Designing a minibinder for a Scytonema HEAT repeat protein

The surface to be covered lies on the helices of a HEAT repeat domain-containing protein from Scytonema sp. UIC 10036. It is rich in lysine and arginine, with a stretch of leucine, isoleucine and alanine among them. The starting binder has 74 residues and meets this surface with two helices joined by an acidic loop.

Target sequence: MRAEVVQELARSFKDDPDTLTILKANTNADDWKVRVVALRELARGFKDDPDTFTILKDYAKCNDSNIQKVALRELARGFKNDPDILNILKACASSDDSKVQKAALRELARGFKIDIQKDKELLKEIRQL

Starting binder: PSLEEVLKAFRKTFMRIKMIEEMNRLGIDEEEEEEEDEEEEEKIEEEEDKKIDKIRDIAKKKYDKLYDKIMAKL

In silico complex, binder last:
């Protein structure tokens, strides 16, 4: 299924129960562009489905940096209040994959300023010991 | 935990915080409304990624200087 068809399905046929099933299936499509679109549209349009959060967390931990980047971004922006998200972003900010590292750092800098300030204060205390 | 494990954890936290401080100075820390134009958002991210690559070099140099100071006291 082409990426533009997946996007149109998600946006124009959201209320059709088959739409969600098709989106979930396409997060594992052969074409990485189809996977990215399916994951993004699932994250943005179907937050209330309990599988959405689980699928996003699983892809944030996979070995495909294109999909990991999308998962991290959508988790940070749509699921910010869950405590797992901060921990996932911090782990990915130390990734050997530069694309994953930068995606995690960007989301930490934009959306987690209070948590970053706490870490800055902790570093100052450690250096003074 | 061993000294090596402690230093690895410290390096990770130092690099994360130092890089975010530099990103803040360059304005890469603004929480903005989501961009509906994904092509434009990709262009913005590409420009930011170039800046972040330079920031990583700056942060690494600062860490190396700090590491040398720590090891000189041990």

All structures and outcomes here are computed, and no experiment has tested them. Each trial changes the parent sequence, meaning the best binder so far, and is compared with it.

1. What does D53H do, given that D53 on the binder's second helix forms a salt bridge with target K102? By the model, the variant is far less likely to bind, and it has no reliable placement on the target. Histidine is mostly neutral, so the loss of the charge pair is a likely cause.

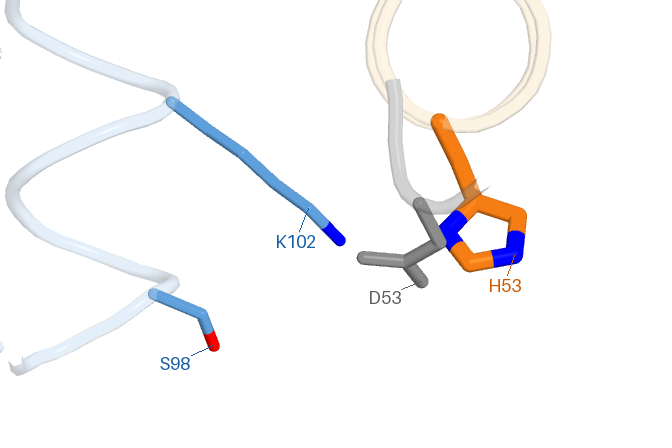
D53H beside target S98 and K102, with the old side chain gray, the new one orange and the target's residues blue. Only one of the repeated predictions is pictured each time, with dashes for its possible hydrogen bonds; the text goes by what most predictions agree on, which may be fewer bonds.

2. How does the binder take M23F + E31F + E34L? M23, on the first helix, rests against target L105. In the loop, E31 grazes target R110 and G111, and E34 has no lasting partner. Predicted binding becomes far less likely, with no dependable complex to inspect. Extra bulk at 23 or lost acidity in the loop could be responsible.

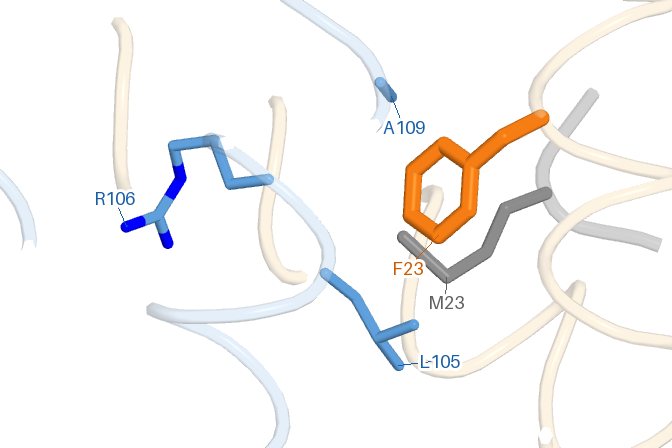
M23F with target L105, R106 and A109.

3. What comes of I28V + I52A + L66Q? Loop residue I28 brushes target R110, while on the second helix I52 lies against target K102 and L66 just reaches target R127. The model finds this variant far less likely to bind and cannot place it with confidence. Alanine would cover less of the lysine's hydrocarbon stem, though the other changes may contribute.

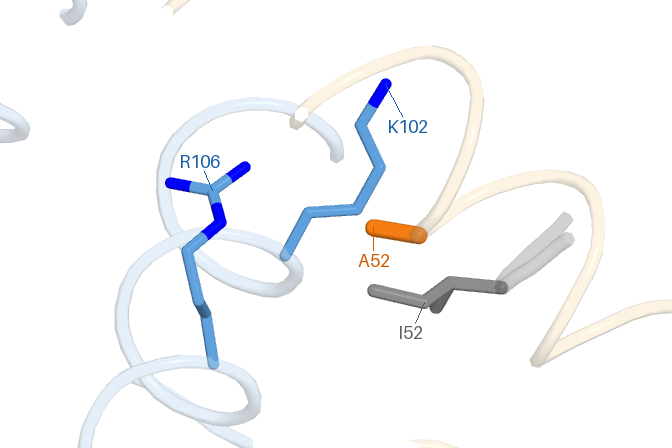
I52A with target K102 and R106.

4. Suppose we make E31D + D53Y, shortening the loop acid near target R110 and G111 and putting a ring in place of the partner of target K102: what follows? The chance of binding falls steeply in the model, and no convincing arrangement emerges. E31D keeps its charge, so suspicion falls mainly on position 53.

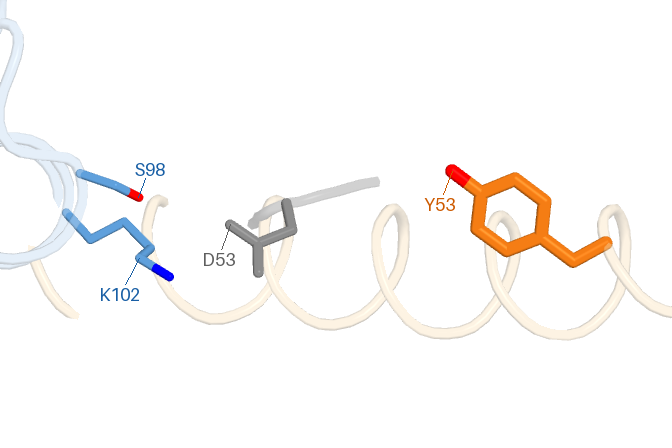
D53Y laid onto the parent's pose, near target S98 and K102.

5. What is the effect of I17E, on the first helix, where isoleucine nestles among target I116, D119, K120 and L123? Binding is far less likely, by the model. Of those neighbors, the glutamate packs only against I116, and it sits close to the like-charged D119. New backbone hydrogen bonds from the loop to target R11, R40 and R44 do not compensate. Even on a basic target, this spot appears to need a nonpolar side chain.

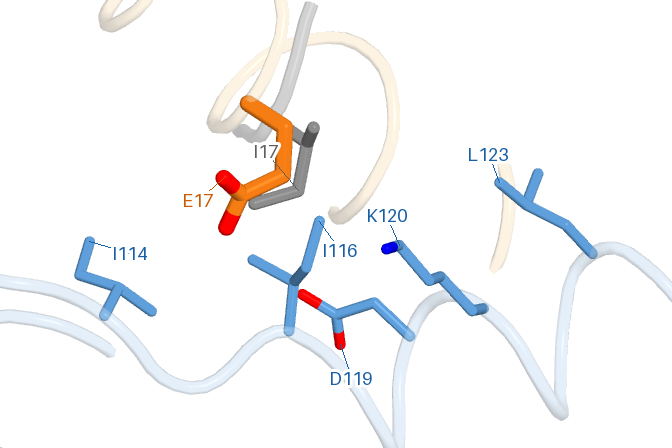
I17E among target I116, D119, K120 and L123.

6. And what of I17V + E34P, which trims that same isoleucine and puts proline at a loop position with no steady partner? The model rates the variant more likely to bind, and it becomes the parent sequence. V17 still touches target D119, K120 and L123, binder R16 picks up target I116, and P34 meets target R44. Valine may fit more comfortably, or proline may restrain the loop, but the trial cannot separate the two.

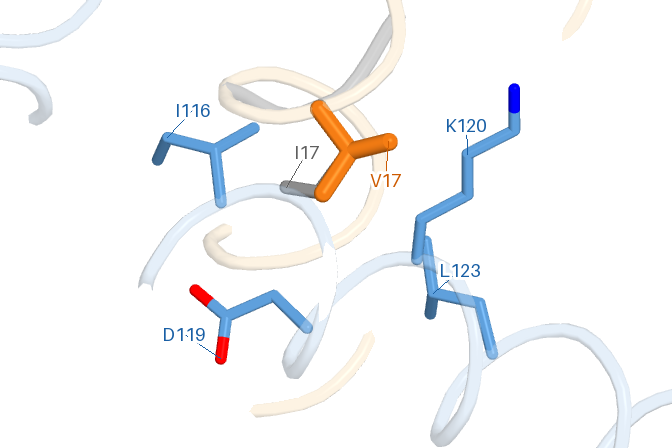
I17V among target I116, D119, K120 and L123.

7. Does E32I matter, at a loop glutamate that only skims target R77? The variant is about as likely to bind as its parent, by the model, and is not kept. The isoleucine settles against target R110, apparently trading one peripheral contact for another.

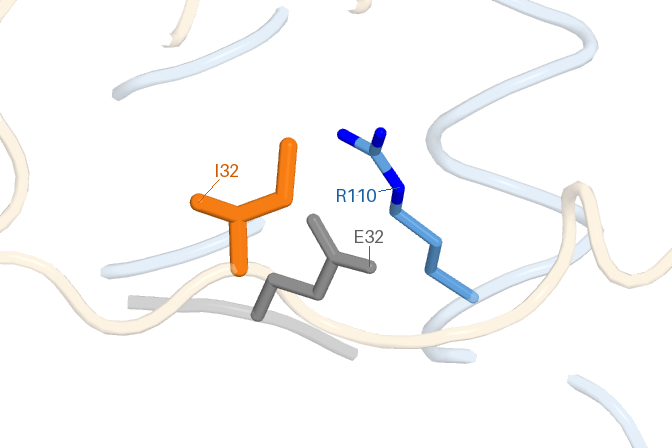
E32I beside target R110.

8. How does E30K + D49W fare? Loop residue E30 lightly touches target R110, and D49 on the second helix leans on target K102 and forms a salt bridge with target R106. The prediction makes binding far less likely and offers no trustworthy complex. Both changes remove an acid near arginine, and they add a positive charge and a bulky ring, any of which could hurt.

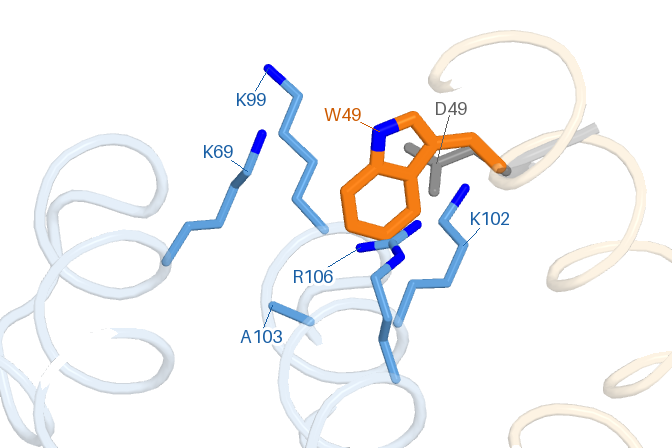
D49W laid onto the parent's pose, near target K69, K102, A103 and R106.

9. What happens with M19Q, where a first-helix methionine lies against target L105? The modelled likelihood of binding is essentially unchanged, so the parent sequence stays. Glutamine also packs against L105, while salt bridges shift around target R73 and R77. A polar side chain of similar length seems able to do this job.

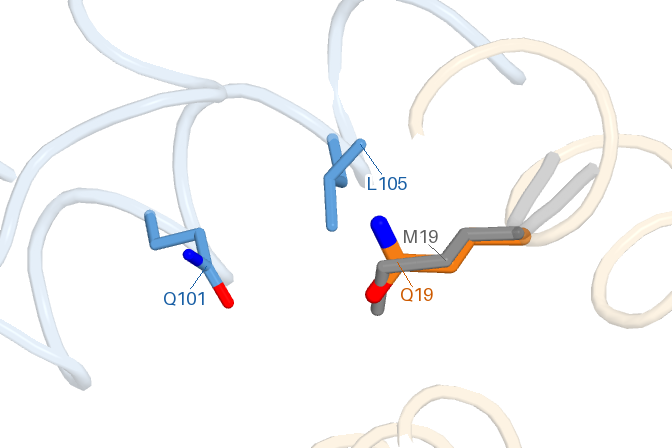
M19Q with target Q101 and L105.

10. Where does R16Y + P34Q + E45R lead? R16, on the first helix, packs against target K90, L108 and I116 and pairs with target D119. P34 touches target R44, and E45 on the second helix bridges to target K69 and R73. By the model, the result is far less likely to bind. Y16 hydrogen-bonds to D119 but leaves L108 and I116, Q34 has no stable partner, and R45 touches target R106 while facing the positive R73. Lost salt bridges and added repulsion plausibly share the blame.

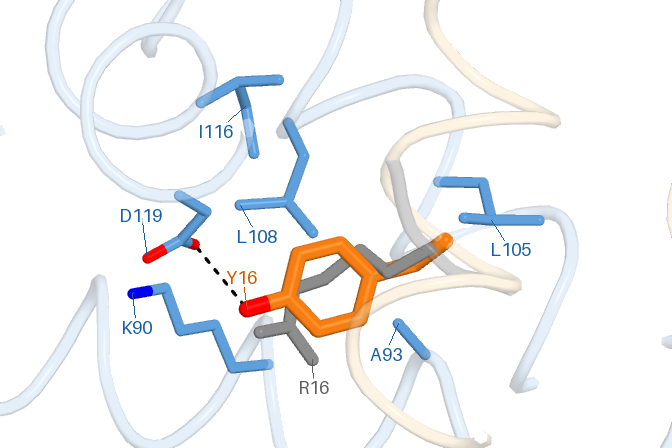
R16Y with target K90, L108, I116 and D119.

11. What does D53Y do by itself, replacing the aspartate that pairs with target K102? It leaves the binder far less likely to bind in the model, with no settled position on the target. Tyrosine alone is thus enough for a large predicted loss. Like histidine, it probably cannot stand in for a compact negative charge.

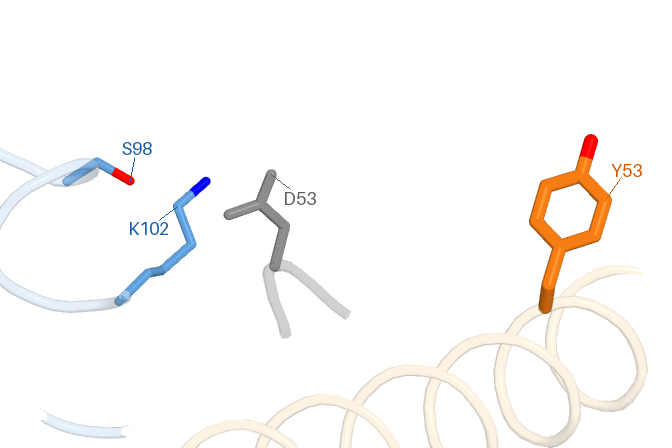
D53Y laid onto the parent's pose, beside target S98 and K102.

12. How do we judge R16K + E30R + D53E? It keeps the charges that pair with target D119 and K102, at 16 and 53 respectively, and reverses the one at 30, near target R110. Modelled binding is far less likely, and the complex is too uncertain to read. Exact reach may matter at 16 or 53, but repulsion at 30 could also explain it.

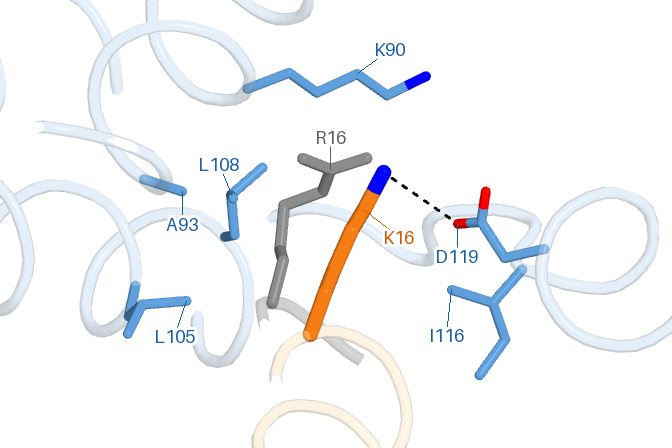
R16K with target K90, L108, I116 and D119.

13. What do the rings of V17Y + I28W bring? V17 contacts target D119, K120 and L123, and I28 grazes target A109 and R110. This variant is less likely to bind, by the model. Y17 adds target I116 and W28 rests on A109, but binder E21 loses its salt bridge to K120, and binder D29 loses its packing on A109 and its backbone hydrogen bond to target K113. The larger side chains may be displacing their neighbors.

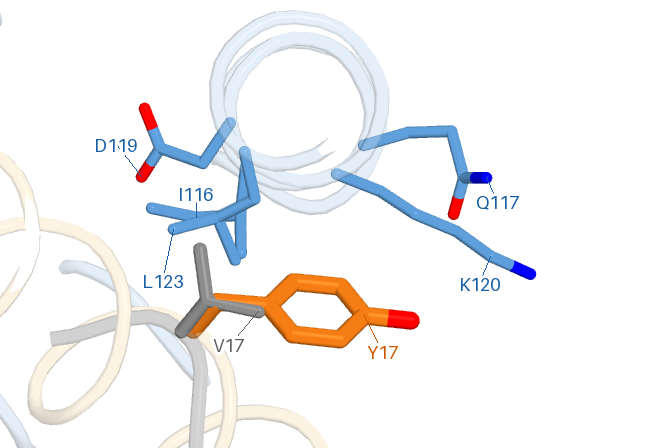
V17Y among target I116, D119, K120 and L123.

14. What follows from the amides of E21N + E31Q, when E21 on the first helix forms a salt bridge with target K120 and E31 brushes target R110? The model sees about the same chance of binding, and the parent sequence stands. N21 hardly reaches K120, Q31 still brushes R110, and binder I28 gains a backbone hydrogen bond to R110. Neither charge appears essential here.

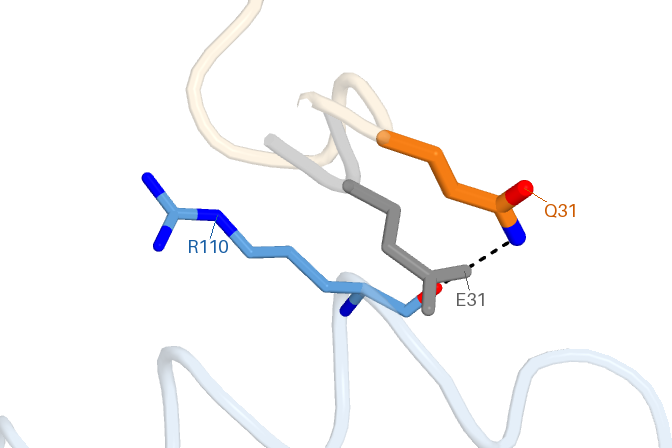
E31Q beside target R110.

15. How does V17L + E45Y + D49L turn out? It enlarges the valine beside target D119, K120 and L123, and replaces the acids paired with target K69 and R73 (E45) and R106 (D49). Binding becomes far less likely, according to the model, which finds no secure placement. Losing those salt bridges is a plausible cause, although leucine at 17 is not cleared.

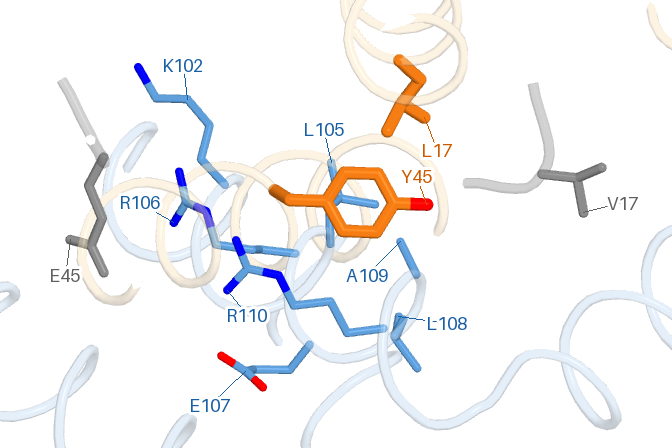
V17L + E45Y laid onto the parent's pose, with target K102, L105, R106, A109 and R110.

16. What should we expect of T13V + E30W + P34D? T13, on the first helix, lies against target D119 and L123, E30 skims target R110, and P34 meets target R44. The model judges it less likely to bind. V13 keeps the threonine's partners, W30 lands on target R106 and A109, and D34 finds no lasting contact. Binder D29 again loses contacts with target A109 and K113, so a disturbed loop may be the cost.

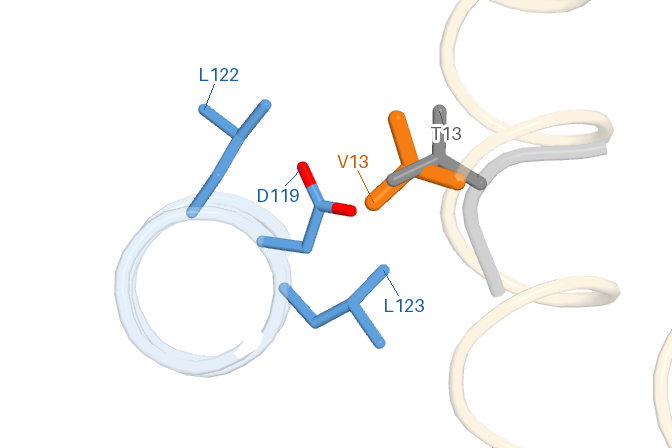
T13V with target D119, L122 and L123.

17. What about T13A + I20L + E30D? Here the threonine touching target D119 and L123 and the glutamate near target R110 both shrink, while first-helix I20 changes shape amid target L105, L108, A109 and I116. The predicted chance of binding goes down. L20 keeps those neighbors and D30 makes a backbone hydrogen bond to R110, but A13 loses D119 and scarcely reaches L123. Thinner packing at 13 is one possible reason.

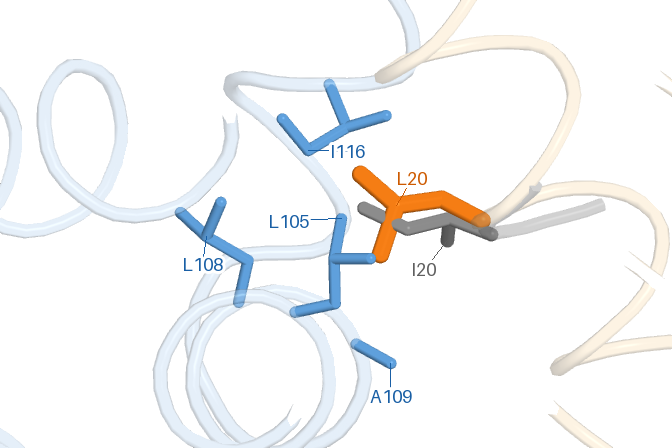
I20L among target L105, L108, A109 and I116.

18. What results from I20V + N24I + E48S? I20 sits in that same nonpolar patch, N24 a turn along the helix grazes target A109 and K113, and E48 on the second helix bridges to target R106 and R110. By the model, the variant is more likely to bind, and all three changes pass into the parent sequence. V20 keeps only target A109 and I116, I24 packs against A109 and K113, and S48 hydrogen-bonds to R106. Binder E38 and E39 gain salt bridges to target R73 and K33. Shifting nonpolar bulk from 20 to 24 may improve the fit, though no change is tested alone.

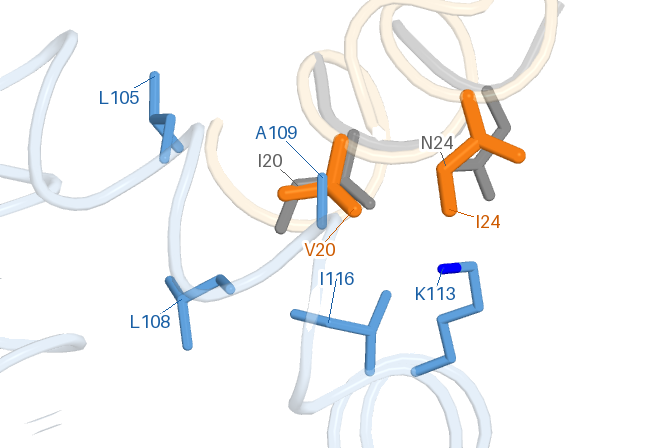
I20V + N24I with target L105, L108, A109, K113 and I116.

19. What does E41I do, replacing a second-helix glutamate that forms a salt bridge with target R73? The model makes it more likely to bind, and the change is kept. I41 packs against R73, which still pairs with binder E38. Arginine has a hydrocarbon stem as well as a charged tip, so it is probably well served by one nonpolar neighbor and one acidic one.

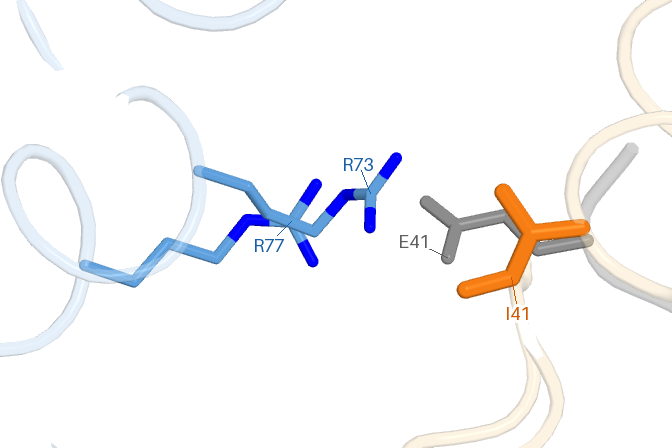
E41I with target R73 and R77.

The best design overall is the product of trial 19 and carries I17V + I20V + N24I + E34P + E41I + E48S. By the model, it is far more likely to bind than the starting binder, and its interface is predicted with confidence.

Final binder: PSLEEVLKAFRKTFMRVKMVEEMIRLGIDEEEEPEEDEEEIEKIEEESDKKIDKIRDIAKKKYDKLYDKIMAKL

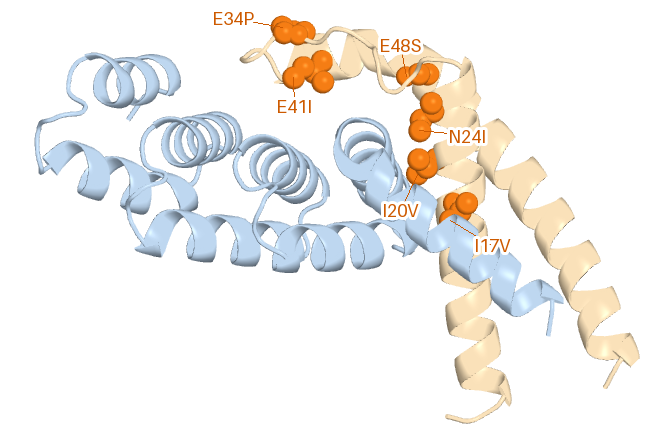
The whole final complex, with the target pale blue, the binder pale orange and the side chains that differ from the start as orange spheres.

What, then, does this target want? Along the binder's first helix, the predictions favor nonpolar side chains of modest size: V17 against target K120 and L123, V20 against target A109 and I116, and I24 against target A109 and K113, each adopted in company with other changes. Binder F10, T13 and M23 complete that face, and R16 pairs with target D119. Position 19 accepts methionine or glutamine.

On the second helix, the predictions favor well-placed acids, most clearly D53 opposite target K102, with E45 and D49 near target K69 and R106 supported only by combined changes. Isoleucines at 41 and 52 lie against target R73 and K102, and serine suffices at 48. The loop remains largely acidic, facing target arginines, although it can spare an acid at 31, 32 or 34.

The predictions argue most directly against glutamate at 17 and against histidine or tyrosine at 53. Less certainly, they discourage large rings at 17, 23 and 49, and positive charges at 30 and 45.